The target is a hemoglobin-like oxygen-binding protein from Gammaproteobacteria: MSRVNQKSAKSKPASLYEMIGGEQTTTALCQRFYDIMEQDPKAAELRAIHSQDLSTTRQKFLEFMTGWLGGPPLYEQKYGHPRLRARHLHVKVDELMISQWLYCMSRALEESVTDYQLRQVIWNNLQPLARHMKNH

The starting design is a 65-residue minibinder: MKLTFDELLEKLGIEKEELFTGKISDEELYKRGEELFKENPNPEYREFFDKAISFRYFFLYEFFS

Here is the predicted structure of the unmutated complex.
């Protein structure tokens, strides 16, 4: 019962990654995100901007989300910080893309993260960040 | 008072468009972050800064490119 609290007091607090179920839950979340994007007509426009083969994109997303939620920094260990790779930010991100991204993420969270409060913590961080990416 | 992305940008003195277009250099961005952390030593600011910036670049550069 109190072991998590004691560990949090002496080192870093338990991360969202750990609290939602670590690698297993995070993998399920990212898999559901992409499955929904590929299959749900409500995300058809978002799907259309991606190549037919999503295998590399799926792996990178999992690695990024693992670290972003507070787990091992897998993406950065492999590829460095994403900022260092970005030179020409000419990508068009409009309201339609943001809406469909958030739709996929909301469904994936509901289907993969059972604890309502933890889902809301993740959502409350992700939604405003995604909405601020609108550039068109 | 809860830190939001809009509040982070305001405290950094960065406009949303500057962040998305890459007009602000990496050096300047992290310099302003460090200045913010000096004024606001609560580790929540540094943690939120790191999460917001890494998300921004992954979202725009990897996911949408």

The site is a largely hydrophobic pocket lined by target Phe33, Tyr34, Phe61, Phe64, Trp68, Trp101 and Met133, and bordered by a loop running through Pro82 to Val93. The binder occupies it mainly with its fourth helix. All structures and outcomes are computed by structure prediction rather than measured. Each candidate is made from, and compared with, the best design so far, called the template.

E39K is predicted to leave binding about unchanged. Position 39 lies in binder helix 3, where neither glutamate nor lysine makes a steady target contact. The mutation is not kept.

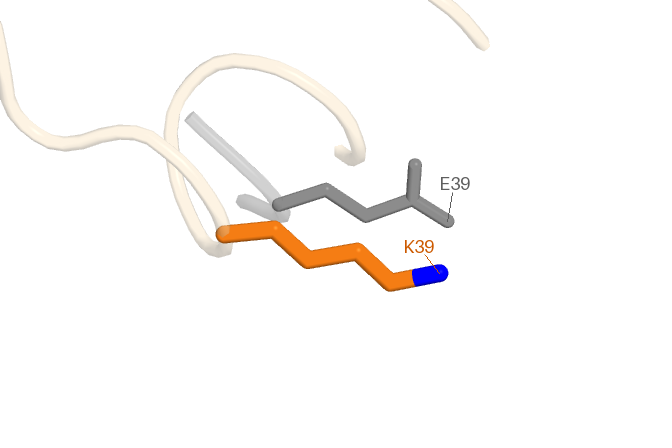
E39K, with the old side chain gray and the new one orange; target residues, blue in close-ups, are too distant to be drawn here. The close-ups each come from a single predicted structure, whose polar contacts are dashed; only those that persist from model to model count as bonds in the text.

For D6N with F55Y, predicted binding falls sharply. In the template, binder Asp6 hydrogen-bonds to target His132, and binder Phe55 sits among target Phe64, Trp68, Trp101, Leu126, Leu129, Ala130 and Met133. The candidate cannot be placed reliably. Burying a hydroxyl among these nonpolar groups is a plausible cost, but the two mutations are not separated.

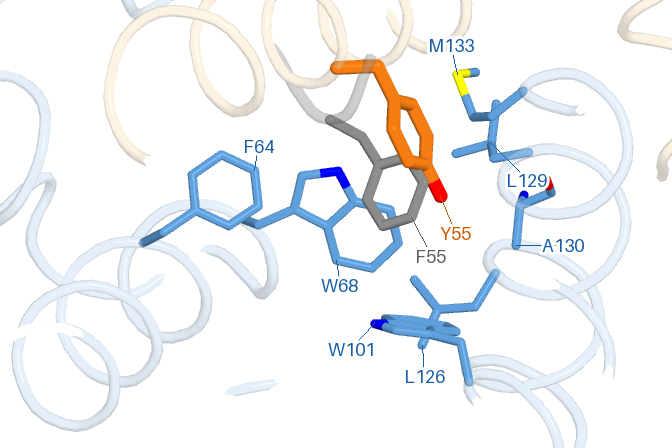
F55Y, laid onto the template's pose, with target Trp68, Trp101, Leu126 and Met133.

With T21E, the modelled complex seems just as tightly bound. Neither residue at this helix 2 position engages the target steadily. Binder Phe59 loses contact with target Ile98 at no evident cost, and the template stays.

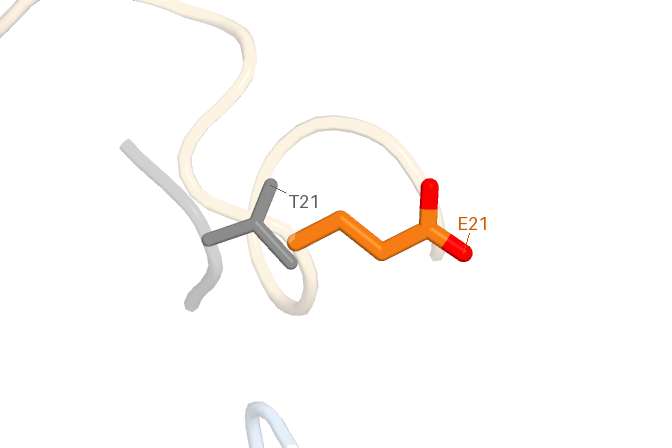
T21E, with the old binder laid onto the new pose and no target residue near enough to draw.

E62I is expected to weaken binding. Binder Glu62, in helix 4, forms salt bridges with target Lys60 and Arg85 and a hydrogen bond to Tyr75. Isoleucine can make none of these, and the candidate's pose is uncertain, which suggests that the polar contacts matter in this template.

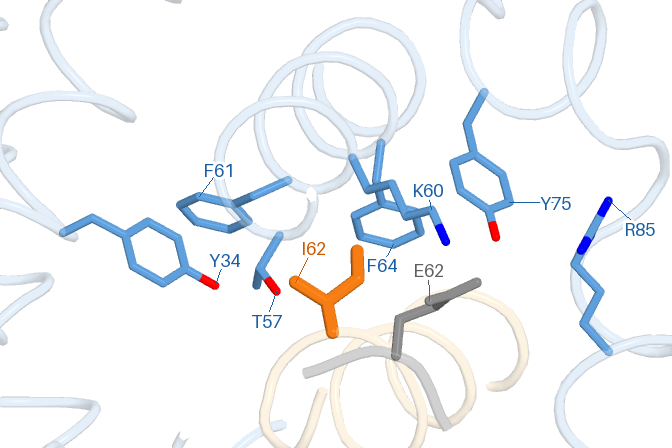
E62I beside target Lys60, Tyr75 and Arg85.

For S65Q, predicted binding shows no clear shift. The binder's terminal serine only grazes target Val91, whereas glutamine rests against Leu89. Binder Asp6 also stops packing against target His132, and the mutation is not retained.

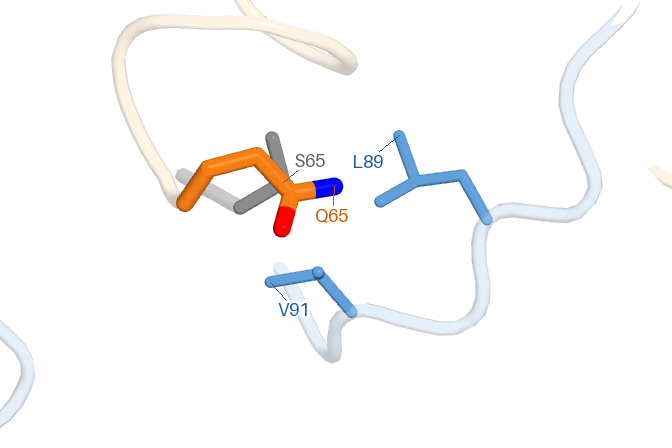
S65Q near target Leu89 and Val91.

With E27D and L60Y, the modelled complex seems more tightly bound, and this candidate becomes the template. Position 27, in helix 3, has no steady contact either way. In helix 4, binder Leu60 touches target Val91 and Met133, while Tyr60 reaches Leu89, Val93 and Met133 and hydrogen-bonds to the Met133 backbone. A ring with a satisfied hydroxyl may suit this pocket edge, although L60Y is not tested alone.

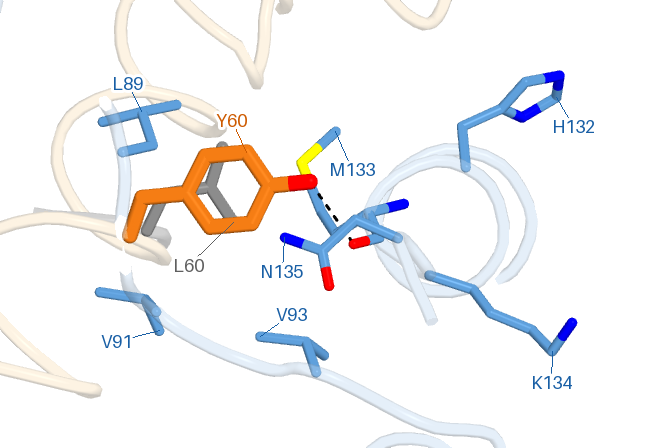
L60Y among target Leu89, Val91, Val93 and Met133.

F63Q is predicted to weaken binding. Binder Phe63, late in helix 4, fills a recess formed by target Phe33, Tyr34, Met37, Leu46, His50 and Trp101. Glutamine keeps the backbone hydrogen bond to His50, adds one to Tyr34 and touches target Phe61, but this apparently does not repay the lost aromatic packing.

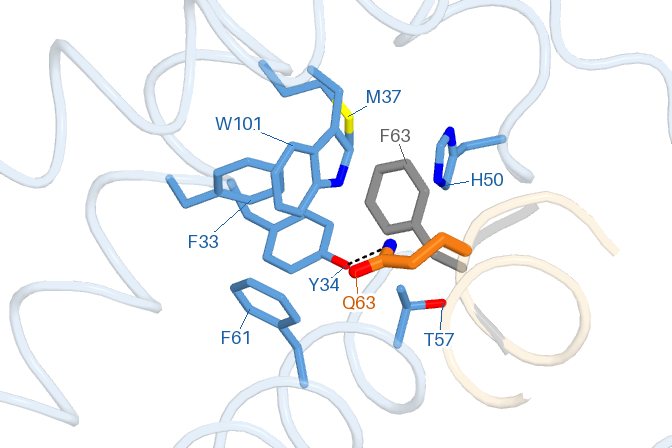
F63Q among target Phe33, Tyr34, Met37, His50 and Trp101.

For S65Q on the Tyr60 template, predicted binding again stays level. Glutamine now only brushes target Leu89 and Val91, so the binder's last side chain appears to contribute little.

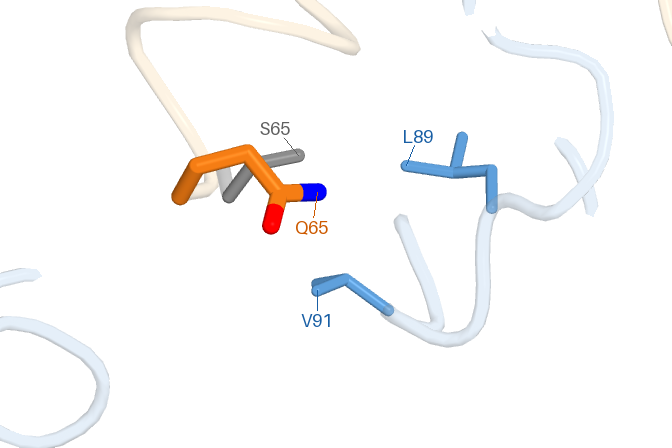
S65Q in the Tyr60 template, near target Leu89 and Val91.

With F5P, the modelled complex seems about as tightly bound. Binder Phe5 lies against target Leu129, His132 and Met133, and proline trades the Met133 contact for Pro128. Proline is often tolerated near the start of a helix, which may apply here in helix 1. The template keeps Phe5.

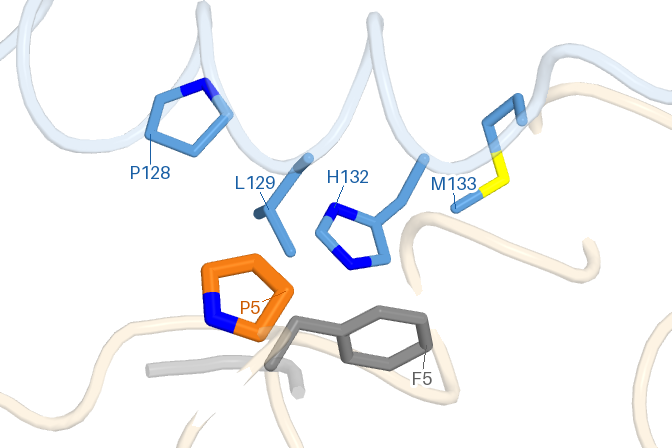
F5P beside target Pro128, Leu129, His132 and Met133.

D26E with F55Y is expected to weaken binding greatly. Binder Asp26, in helix 3, contacts target Arg83 and Leu84 and hydrogen-bonds to the Leu84 backbone. No dependable pose emerges for the candidate. Tyr55 again accompanies a large loss, but the longer glutamate could also disturb the loop contact.

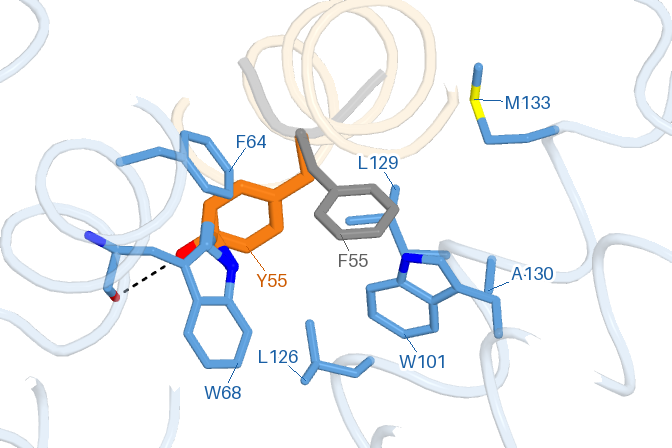
F55Y among target Phe64, Trp68, Trp101 and Leu129.

For T21D with S54Y, predicted binding goes down. Binder position 21 loses its faint contact with target His88 and Leu89. In helix 4, Ser54 scarcely reaches the target, whereas tyrosine presses against target Phe64, Tyr75 and Pro82 and hydrogen-bonds to the Glu76 backbone. These added contacts do not explain the decline.

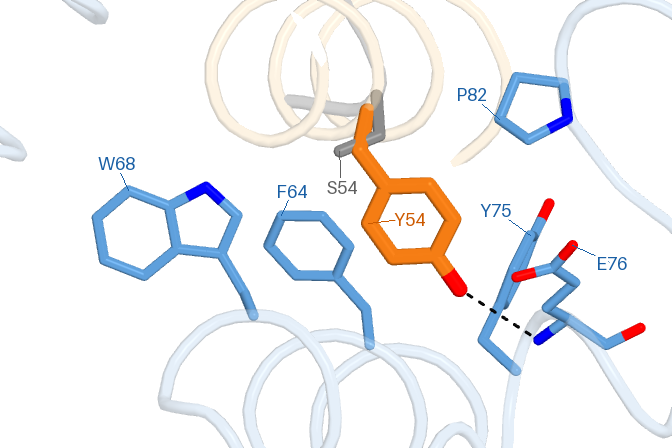
S54Y beside target Phe64, Tyr75, Glu76 and Pro82.

With D26I and F55N, the modelled complex seems far more loosely bound, and its arrangement is uncertain. An isoleucine side chain cannot hydrogen-bond to the target Leu84 backbone, and asparagine brings a small polar group to the hydrophobic pocket around target Trp68 and Trp101. Either could be responsible.

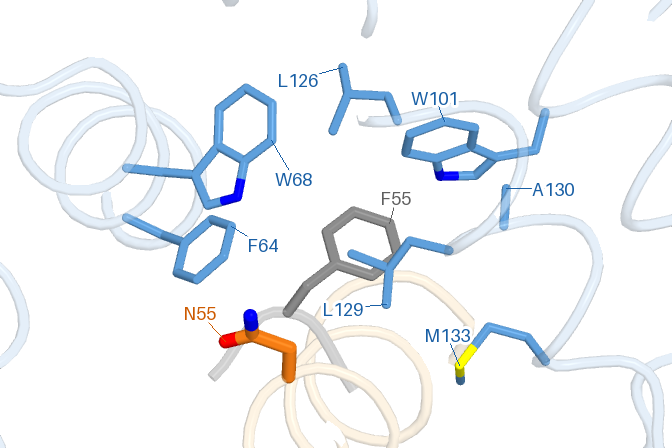
F55N among target Trp68, Trp101, Leu126 and Leu129.

F58M with F59I is predicted to weaken binding severely. In helix 4, binder Phe58 contacts target Lys60, Phe61, Phe64 and Tyr75, while binder Phe59 meets target Ile98, Trp101 and Met133. The candidate has no reliable placement. Both replacements are nonpolar, so ring shape or size probably matters at one or both positions.

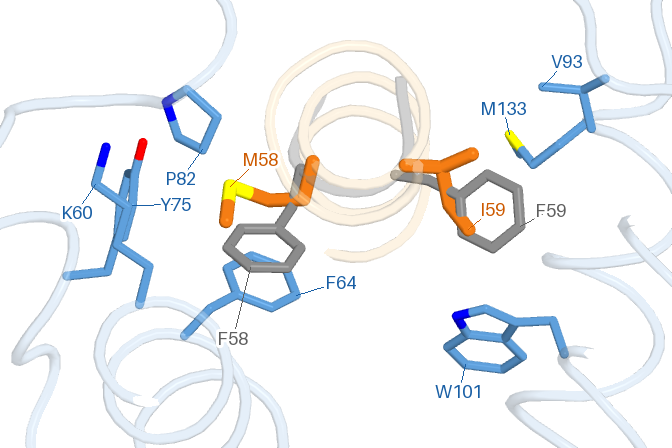
F58M and F59I with target Phe64, Tyr75, Trp101 and Met133.

For S54T, F58I and Y61F together, all in helix 4, predicted binding declines. Binder Thr54 touches target Phe64, and Ile58 keeps target Phe61 and Phe64 but exchanges Lys60 and Tyr75 for Met65. The binder's ring at 61 moves from target Leu84, Ala86 and Leu89 to Tyr75, Pro82 and His88, while binder Glu62 loses its hold on Tyr75. No single mutation can be blamed.

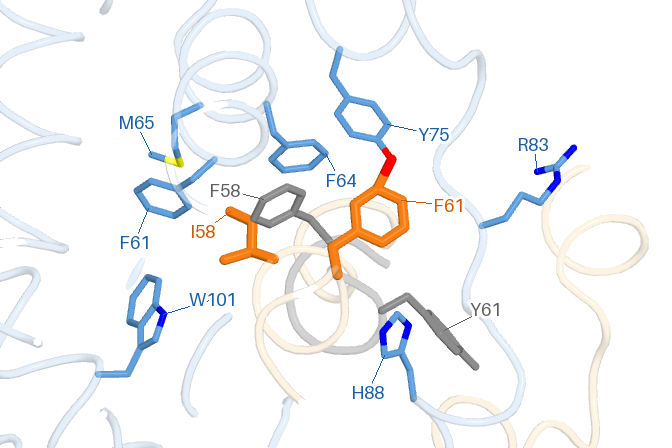
F58I and Y61F with target Phe61, Phe64, Met65, Tyr75 and His88.

With R56F, the modelled complex seems more tightly bound, and the mutation joins the template. Both side chains at this helix 4 position lie against target Met133. Elsewhere, binder Tyr60 gains contact with target Asn135, and binder Lys16 stops packing against target His132. An uncharged ring probably suits the methionine surface better than arginine does.

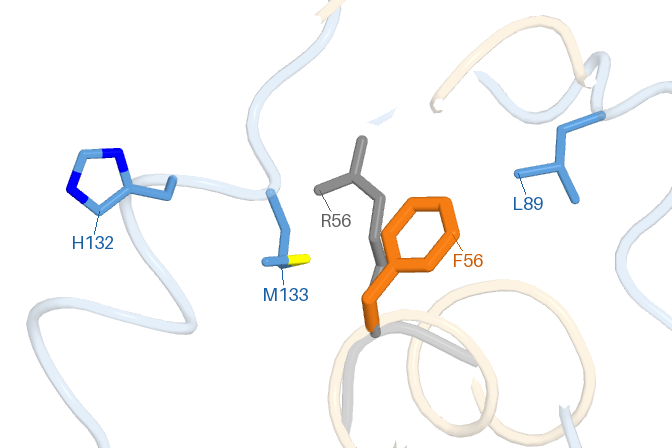
R56F beside target Leu89, His132 and Met133.

T21E, R32K and E62I together are expected to strengthen binding, and all are carried forward. Binder position 21 still only skims target His88 and Leu89, and position 32, in helix 3, has no steady contact. Ile62 keeps the packing against target Lys60 and Tyr75 without the salt bridge or hydrogen bond. Since E62I alone was unfavorable earlier, its effect may depend on the surrounding sequence; notably, Glu62 no longer pairs with target Arg85 in the preceding template. The contacts do not establish the source of the gain.

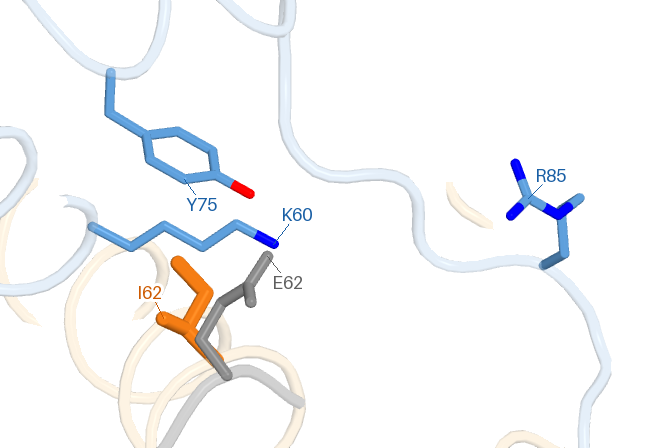
E62I in the Phe56 template, beside target Lys60, Tyr75 and Arg85.

For F59I alone, predicted binding drops. Binder Phe59 contacts target Trp101, Ala130 and Met133, whereas isoleucine retains only Met133. The shorter, branched side chain apparently cannot span this part of the pocket.

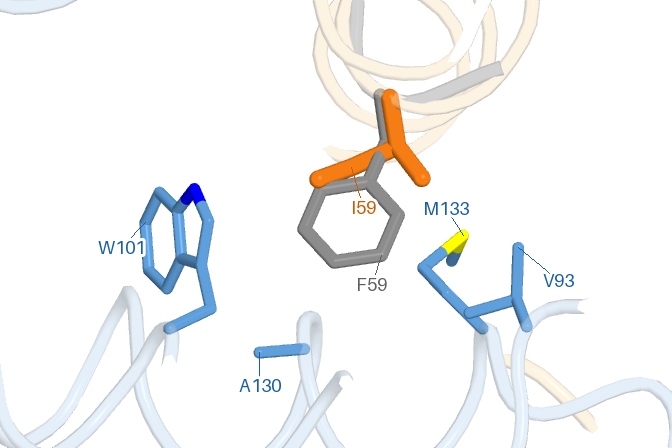
F59I with target Val93, Trp101, Ala130 and Met133.

With D26A, the modelled complex seems more loosely bound. Alanine still touches target Arg83 but loses both the packing against Leu84 and the hydrogen bond to its backbone. This suggests that binder Asp26 anchors helix 3 to the target loop.

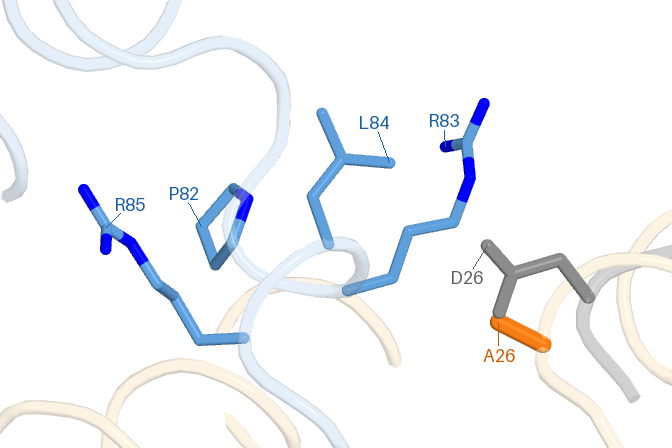
D26A beside target Pro82, Arg83, Leu84 and Arg85.

The best design carries T21E, E27D, R32K, R56F, L60Y and E62I. It has a confidently modelled interface and is predicted to bind far better than the start: MKLTFDELLEKLGIEKEELFEGKISDDELYKKGEELFKENPNPEYREFFDKAISFFYFFYYIFFS

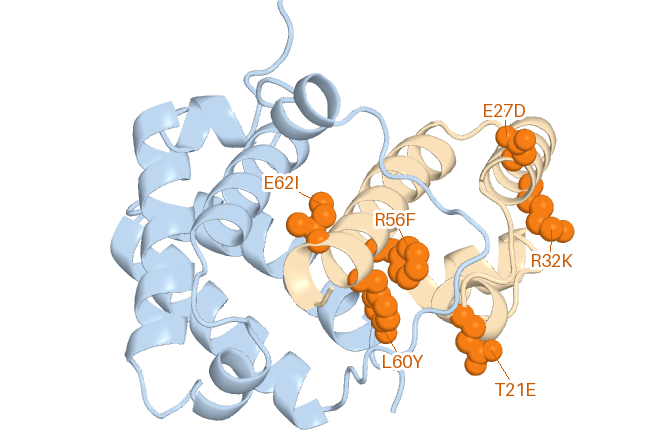
The final complex, with the target pale blue, the binder pale orange and side chains that differ from the start as orange spheres.

The predictions favor a binder whose fourth helix fills the pocket with aromatic side chains. Phenylalanine is preferred at binder positions 59 and 63, where single mutations show the cost of losing the ring, and probably at 55 and 58, which are changed only in combinations. Around target Met133, they favor phenylalanine over arginine at binder position 56 and, less certainly, a tyrosine at 60 that hydrogen-bonds to the target backbone. Outside this helix, binder Asp26 supplies a useful polar anchor to target Leu84.

Binder position 62 accepts isoleucine in the later sequence but not in the starting one, while positions 5, 21, 39 and 65 tolerate the single mutations tried. The changes to avoid are polar groups at the buried positions 55 and 63, smaller aliphatic side chains in place of the central rings, and possibly added bulk at 54, where more contact does not come with better predicted binding.